The target was a response regulatory domain-containing protein from Methanosarcinales.

Target sequence: MTRHILIADDEPDIRELMAMFIGACDDDIETHIAENGEIAFEMYRQLAEGGARPDVVIMDLRMPVMDGIEATEKIIGDCPDAKVYVVTAYSDPGLIEEAMNAGAEDVVNKTTGFGEIAEMVRCALES

Starting minibinder: SQTREEILRENREMARLLVRIYRRAFERLEEEFERMSPEEQRRLRREYEEAKRELLEAMEADAKLIVRFLFERLRRA

A model of the two together, with the target as the first chain:
């Protein structure tokens, strides 16, 4: 059974490496890439309508056009069951609180490493 | 064969991306600290050293995983 992961980050290197780490953990994972929050929201809707709703969303906090907090609000507003994990290099407590209020499952610091983020995804897929 | 060659290429690309990403992270951390006043540098030196340690530990853990991914994929190929 194919599981679907949506990765939203405005840095191409990070998107690519994250997808590679996640894909290395399980052969039945399909990753989808968005370069900003607006594309992430639209892609989530299209995948959901097409029967490939993302099982997990990895959402960067700071992105151009639409940031991760606004994108999370829109996705959760359309699909309250969505599992969105906000990842950030930025530890502002106010922004973390805003992300959780938007409906994020958790907020994780990018300095935890790509392997730890991939393990978080694996655990989320099992629950 | 071609599948083995693809695995090796992708693993090398993972390593290249890892180095590039972490190098930029270390550079940004160092530049941020160097721009601080001498007073701030003294006050925040412990936190700066700890941040460097955490970044190094994350990079080392990720690098070890890239190696494990290589062996696991070659074993399955």
């Amino acid at each position: 059974m194919t599981r679907h992961i949506l990765i939203a980050d405005d840095e191409p290197d990070i998107r690519e490496l994250m997808a590679m780490f996640i894909g290395a953990c399980d052969d039945d994972i399909e990753t989808h890439i968005a370069e900003n929050g607006e594309i992430a929201f639209e892609m989530y809707r299209q995948l959901a309508e097409g029967g490939a709703r993302p099982d997990v969303v990895i959402m960067d906090l700071r992105m151009p056009v639409m940031d991760g907090i606004e994108a999370t609000e829109k996705i959760i507003g359309d699909c309250p069951d969505a599992k969105v994990y906000v990842v950030t290099a930025y530890s502002d407590p106010g922004l973390i609180e805003e992300a959780m209020n938007a409906g994020a499952e958790d907020v994780v610091n990018k300095t935890t490493g790509f392997g730890e983020i991939a393990e978080m995804v694996r655990c989320a897929l099992e629950s | 064969s071609q599948t083995r060659e693809e695995i090796l290429r992708e693993n090398r690309e993972m390593a290249r991306l890892l180095v590039r990403i972490y190098r930029r992270a270390f550079e940004r951390l160092e530049e941020e600290f160097e721009r601080m006043s001498p007073e701030e540098q003294r006050r925040l030196r412990r936190e700066y050293e700890e941040a460097k340690r955490e970044l190094l530990e994350a990079m080392e853990a990720d690098a070890k995983l890239i190696v494990r991914f290589l062996f696991e994929r070659l074993r399955r190929a």

All structures and effects on binding here were computed predictions, not measurements.

The first variant put tyrosine in place of binder Leu8 and alanine in place of Glu32, both first-helix residues without steady target contact. The pair rendered the binder far less sticky in the prediction. No reliable pose emerged, so contacts could not explain the loss, and the starting design remained the baseline.

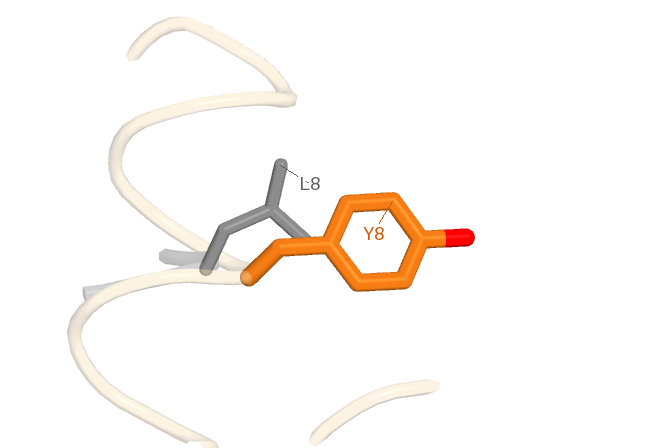
Tyrosine in place of Leu8 is overlaid on the baseline pose, old side chain gray and new orange, with no target residue (otherwise blue) near enough to draw. Only one of the repeated predictions is pictured each time, with dashes for its possible hydrogen bonds; the text follows the consensus of the predictions, so the two can differ.

Next came lysine in place of Arg20, which formed a salt bridge with target Asp13, and glutamate in place of Arg76, which grazed target Asp27. Predicted affinity held about steady, and neither mutation was kept. Glu76 made no lasting contact, while Lys20 preserved the bridge, suggesting that either positive side chain could serve.

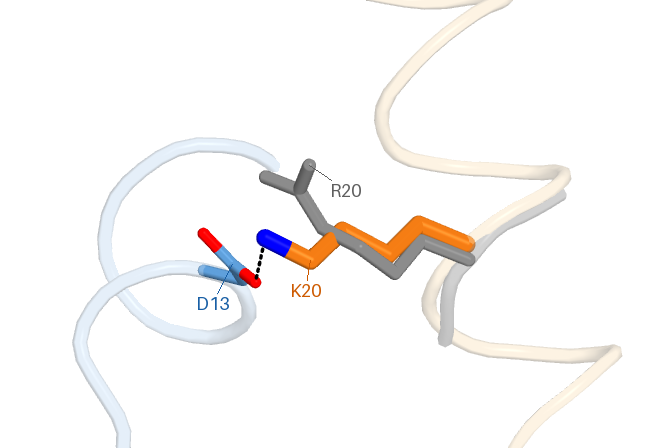
Lysine in place of Arg20 is shown with target Asp13.

Tyrosine in place of binder Leu17 was paired with serine in place of Ala58. The leucine had rested against the target's Asp13, Glu16 and Leu17, and the alanine had skimmed target Thr111 through Gly113. Computed binding fell sharply. Yet Tyr17 kept those neighbors and added target Met20, Ser58 hydrogen-bonded to the target's Thr111 backbone, and binder Arg24 gained salt bridges to target Glu11 and Asp13. The contacts left the loss unexplained.

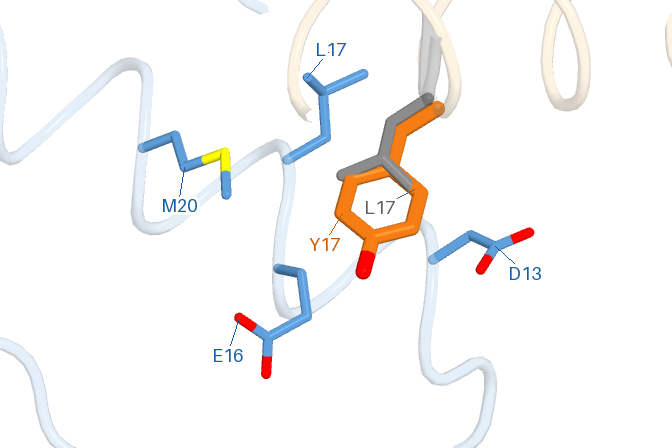
Tyrosine in place of binder Leu17 appears with target Asp13, Glu16, Leu17 and Met20.

Another variant had threonine in place of Tyr22, which leaned on target Phe114, and leucine in place of the lightly engaged Ala58. The predicted verdict was a setback. Leu58 settled against target Thr111, but Thr22 lost touch with the target, so the missing aromatic contact may have outweighed the added packing.

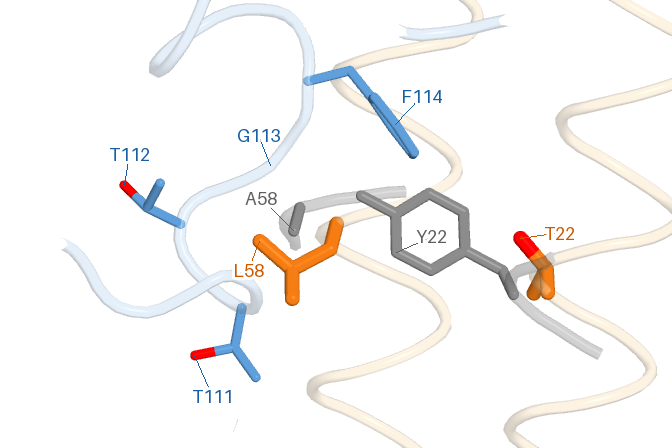
Leucine in place of Ala58 and threonine in place of Tyr22 appear with target Thr111 through Phe114.

Glycine in place of Ala58 came with isoleucine in place of Asp62. This second-helix aspartate lay against target Phe21, Gly113 and Phe114 and hydrogen-bonded to the target backbone at Phe114 and Gly115. The variant was predicted to underperform the baseline badly, and it had no trustworthy pose. Isoleucine's side chain cannot accept hydrogen bonds and glycine tends to loosen helices, so either could have contributed.

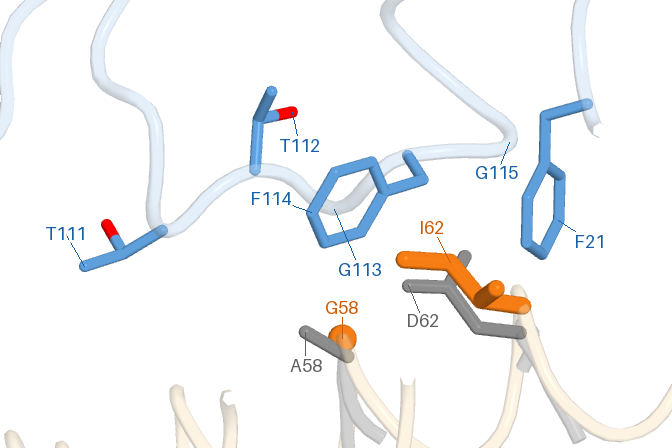
Isoleucine in place of Asp62 and glycine in place of Ala58 are overlaid on the baseline pose near target Phe21 and Thr111 through Gly115.

Glutamine in place of Glu10, which contacted target Met20, was tried with phenylalanine in place of Tyr22, the partner of target Phe114. Next to the baseline, this variant was expected to bind about equally well, and it was not adopted. Gln10 only brushed the methionine, while Phe22 retained the aromatic contact, suggesting that the tyrosine hydroxyl was dispensable.

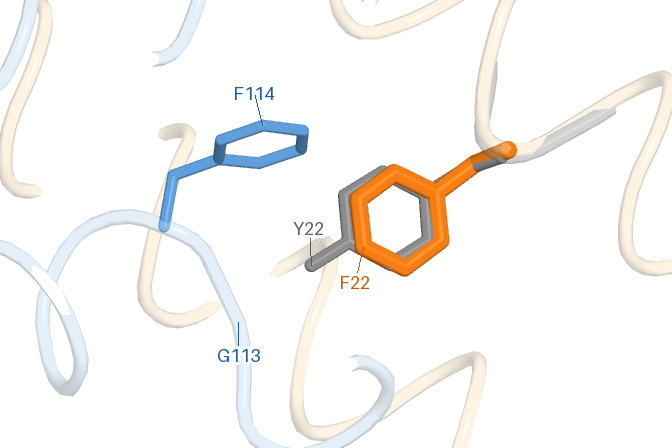
Phenylalanine in place of Tyr22 is shown with target Gly113 and Phe114.

Then came phenylalanine in place of Leu18, which touched target Leu17, and arginine in place of Ile21, which nestled among target Asp13, Ile14, Leu17 and Phe114. These made the modelled binder much less sticky. Its pose was uncertain, but a charge in that mostly greasy spot, or crowding by the new ring, could have been responsible.

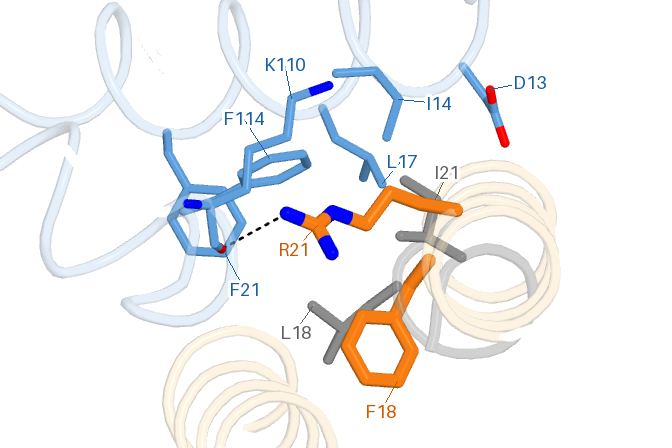
Arginine in place of Ile21 and phenylalanine in place of Leu18 appear with target Asp13, Ile14, Leu17, Phe21, Lys110 and Phe114.

Arginine in place of Glu13 was combined with lysine in place of Arg28. The glutamate had touched target Met20 and sat near the like charge of target Glu16, while Arg28 had hardly reached target Glu11. Under these mutations, predicted affinity went up, and both entered the baseline. Arg13 formed a salt bridge with target Glu16, and Lys28 with target Glu11. Turning repulsion into attraction plausibly helped, although neither mutation was tested alone.

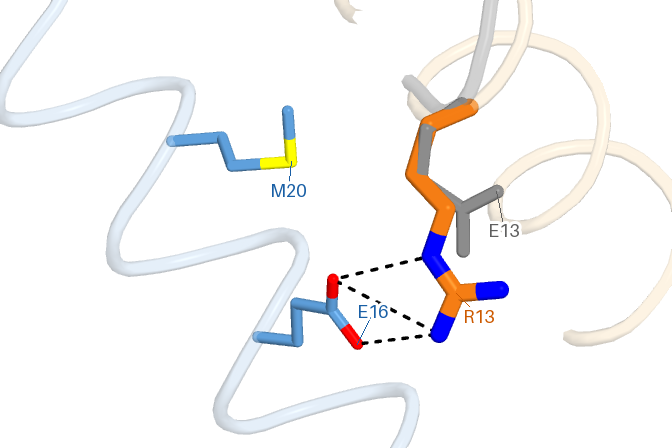
Arginine in place of Glu13 is shown with target Glu16 and Met20.

The new baseline received alanine in place of Glu32, still without a target partner, and threonine in place of Leu65, which lay against target Phe21. Computed binding stayed roughly put, and the pair was dropped. Thr65 still met that ring, so a smaller side chain apparently sufficed. The tolerance of Ala32 also pointed toward Tyr8 as the first variant's likelier problem.

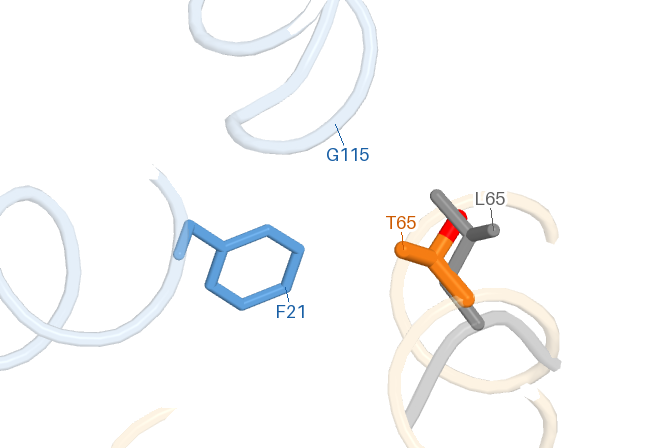
Threonine in place of Leu65 appears with target Phe21 and Gly115.

Tyrosine in place of binder Leu17, beside target Asp13, Glu16 and Leu17, returned with histidine in place of Phe69, which covered target Phe21, Ala24 and Cys25. The prediction amounted to a major setback. Tyr17 kept the leucine's neighbors, but His69 only skimmed target Met20 and Ala24, and binder Met14 lost target Phe21. Poorer hydrophobic coverage may have contributed.

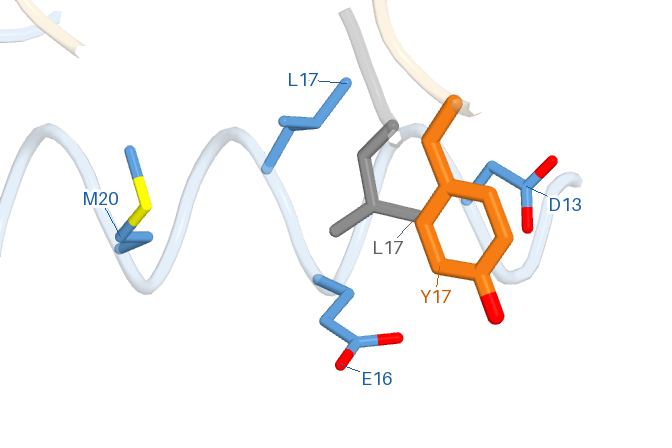
Tyrosine in place of binder Leu17 is drawn with target Asp13, Glu16, Leu17 and Met20.

Phenylalanine in place of the noncontacting Glu32 accompanied glutamate in place of Phe69, over that same nonpolar patch. So changed, the binder fell far short of the baseline in predicted binding. The pose shifted, Glu69 merely grazed target Ala24, and binder Met14 and Lys28 lost target Phe21 and Glu11, respectively. A carboxylate probably suited the greasy surface poorly.

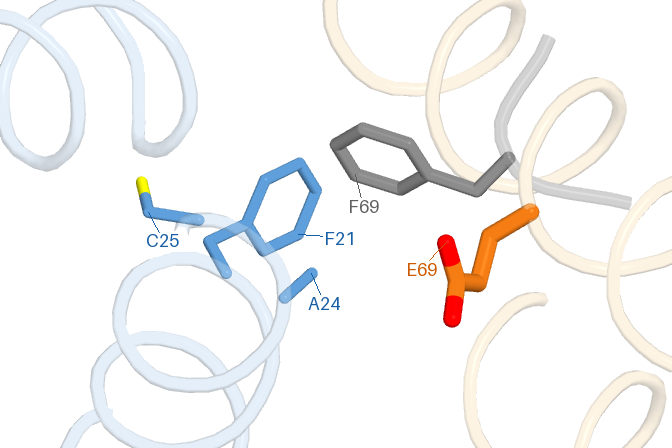
Glutamate in place of Phe69 appears with target Phe21, Ala24 and Cys25.

Methionine in place of binder Leu17 and tyrosine in place of Phe69 revisited the contacts around target Glu16 and Phe21. Compared with the baseline, the variant was predicted to bind far worse. Met17 kept the leucine's partners, Tyr69 held target Phe21 and Ala24 but lost Cys25, and binder Leu18 gained target Phe21. Such modest differences did not account for so large a drop.

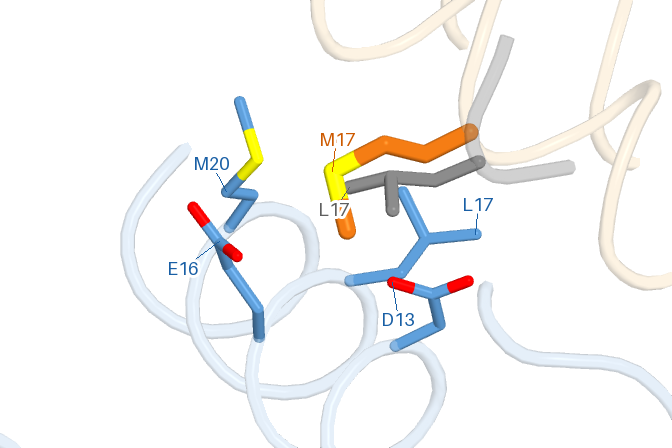
Methionine in place of binder Leu17 is shown with target Asp13, Glu16, Leu17 and Met20.

The following variant put leucine in place of both Ala58, which skimmed target Thr111 through Gly113, and Phe69, on target Phe21, Ala24 and Cys25. This left the binder less sticky in the model. Leu58 met target Thr111 while binder Leu55 lost it, and Leu69 retained only target Phe21. Binder Lys28 also lost its salt bridge, and Asp62 its contact with target Phe21. Redistributing bulk along the second helix may have disturbed the fit.

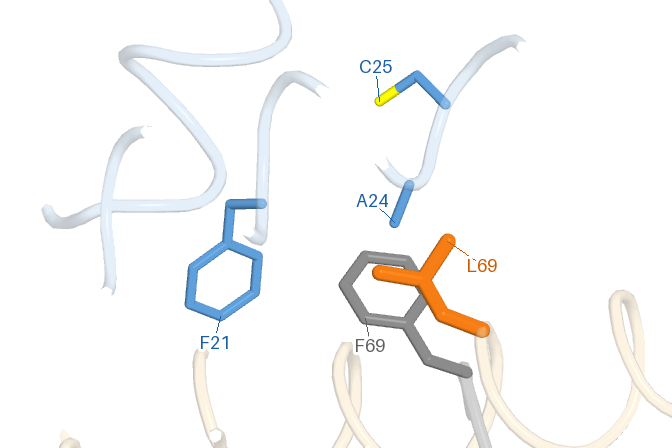
Leucine in place of Phe69 appears with target Phe21, Ala24 and Cys25.

Serine in place of Asp62, the hydrogen-bond partner of the target backbone, came with leucine in place of Ile66, which touched target Phe21. Expected affinity dropped steeply, and no dependable pose was found. Serine may have been too short to make the aspartate's bonds, though Leu66 could not be cleared.

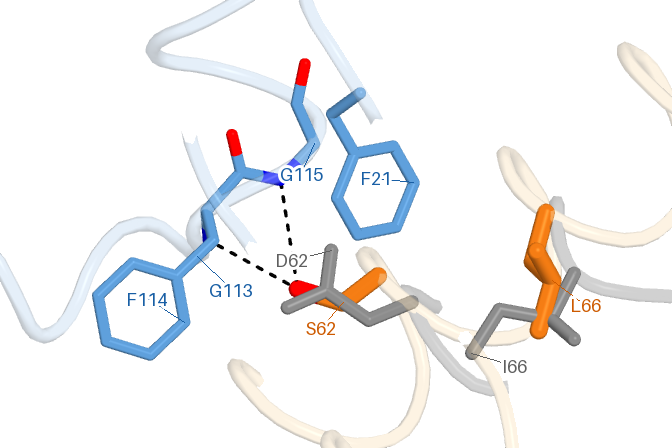
Serine in place of Asp62 and leucine in place of Ile66 appear with target Phe21 and Gly113 through Gly115.

Tryptophan in place of Leu18, which rested on target Leu17, was joined by alanine in place of Arg73, which brushed target Ala24. Predicted binding went down heavily. The binder could not be placed reliably, but both variants with an aromatic residue at position 18 had now fared badly, hinting at limited room there.

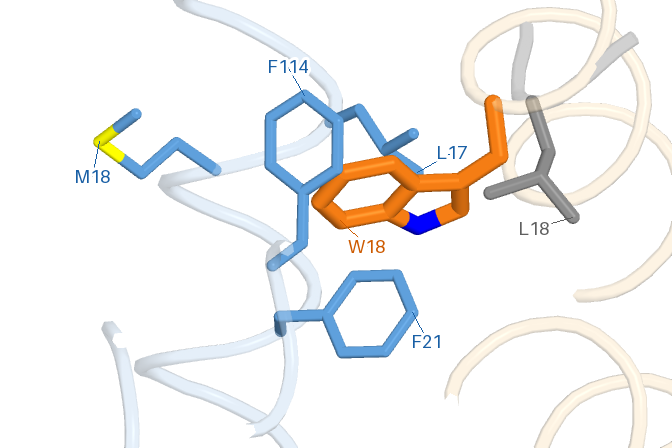
Tryptophan in place of Leu18 is overlaid on the baseline pose with target Leu17, Met18, Phe21 and Phe114.

Valine in place of Met14, which spanned target Leu17, Met20 and Phe21, was paired with asparagine in place of Tyr22, next to target Phe114. The computed result was a large step back. The pose moved, Val14 scarcely reached target Leu17 and Met20, Asn22 had no steady partner, and binder Leu55 lost target Thr111. Both shorter side chains probably gave up useful packing.

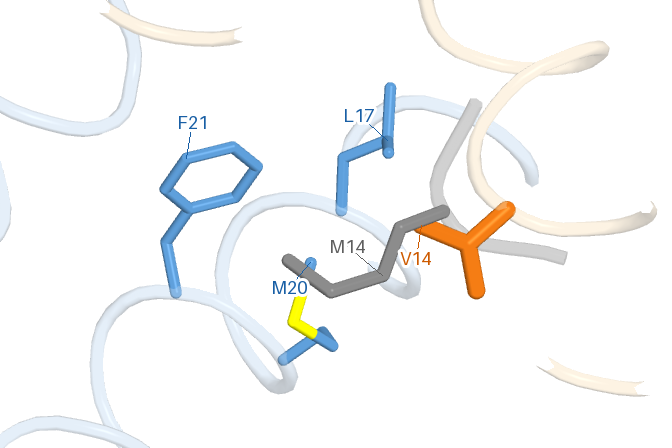
Valine in place of Met14 is shown with target Leu17, Met20 and Phe21.

Arginine in place of Glu10, by now only grazing target Met20, came with asparagine in place of Leu44, which had no steady target contact. With these, the binder was predicted to outperform the baseline, and both were carried forward. Arg10 lay against target Met20, Asn44 stayed unengaged, and binder Arg73 gained a salt bridge to target Asp27. Arginine's long chain and positive charge may have suited this acidic target, but its share of the gain was not isolated.

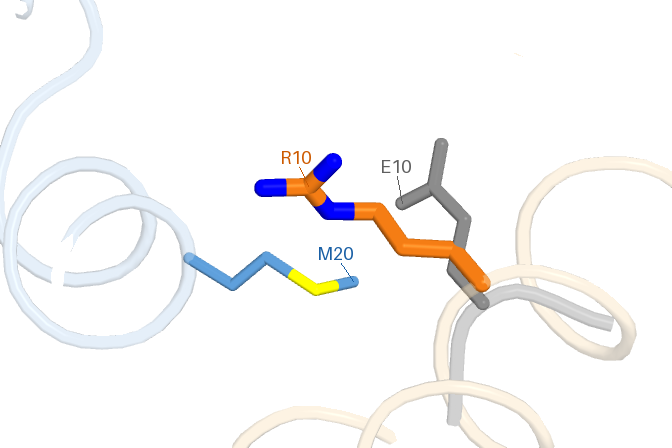
Arginine in place of Glu10 appears with target Met20.

Valine in place of binder Leu17, still against target Asp13, Glu16 and Leu17, was tried with leucine in place of Phe69, then on target Phe21 and Ala24. Against the updated baseline, modelled binding was far worse. Leu69 kept those partners, while Val17 traded target Glu16 for Met20. Binder Arg20 gained packing against target Asp13, but Arg10 lost target Met20, and binder Met14 and Leu18 lost target Leu17. The first helix seemed to sit less snugly, though either mutation could have caused that.

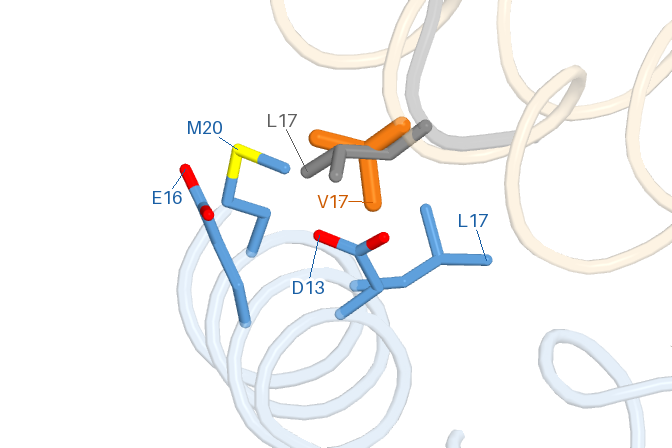
Valine in place of binder Leu17 is shown with target Asp13, Glu16, Leu17 and Met20.

The best design overall carried arginine in place of both Glu10 and Glu13, lysine in place of Arg28 and asparagine in place of Leu44. It had a confidently modelled interface and was predicted to bind better than the start.

Final sequence: SQTREEILRRNRRMARLLVRIYRRAFEKLEEEFERMSPEEQRRNRREYEEAKRELLEAMEADAKLIVRFLFERLRRA

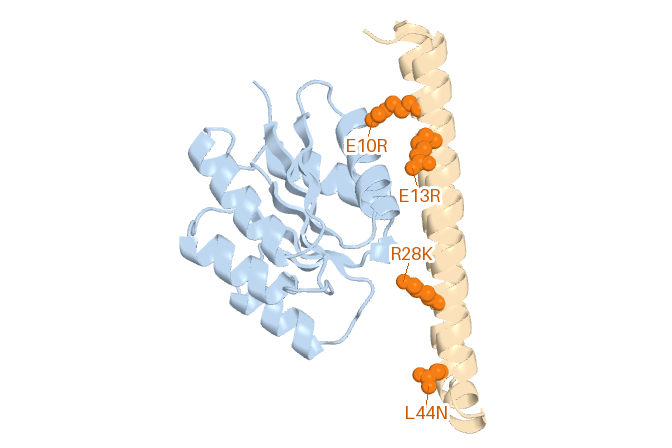
The whole final complex is shown with the target pale blue, the binder pale orange and the mutated side chains as orange spheres.

Overall, the predictions favored a hydrophobic center, with binder Met14, Leu17, Leu18 and Ile21 around target Leu17, an aromatic residue at position 22 against target Phe114, and Ile66 and Phe69 on target Phe21. They also favored keeping binder Asp62 for its hydrogen bonds to the target backbone. Around that center they preferred positive side chains, with binder positions 13, 20 and 28 facing target Glu16, Asp13 and Glu11, Arg73 and Arg76 facing target Asp27, and Arg10 lying on target Met20.

Lysine at binder position 20, phenylalanine at 22 and threonine at 65 appeared tolerable. The predictions argued against aromatic bulk at 18, charge at 21, short side chains at 14 and 22, and every replacement tried for binder Leu17, Asp62 or Phe69. Because the mutations always came in pairs, these preferences for single positions remained inferences.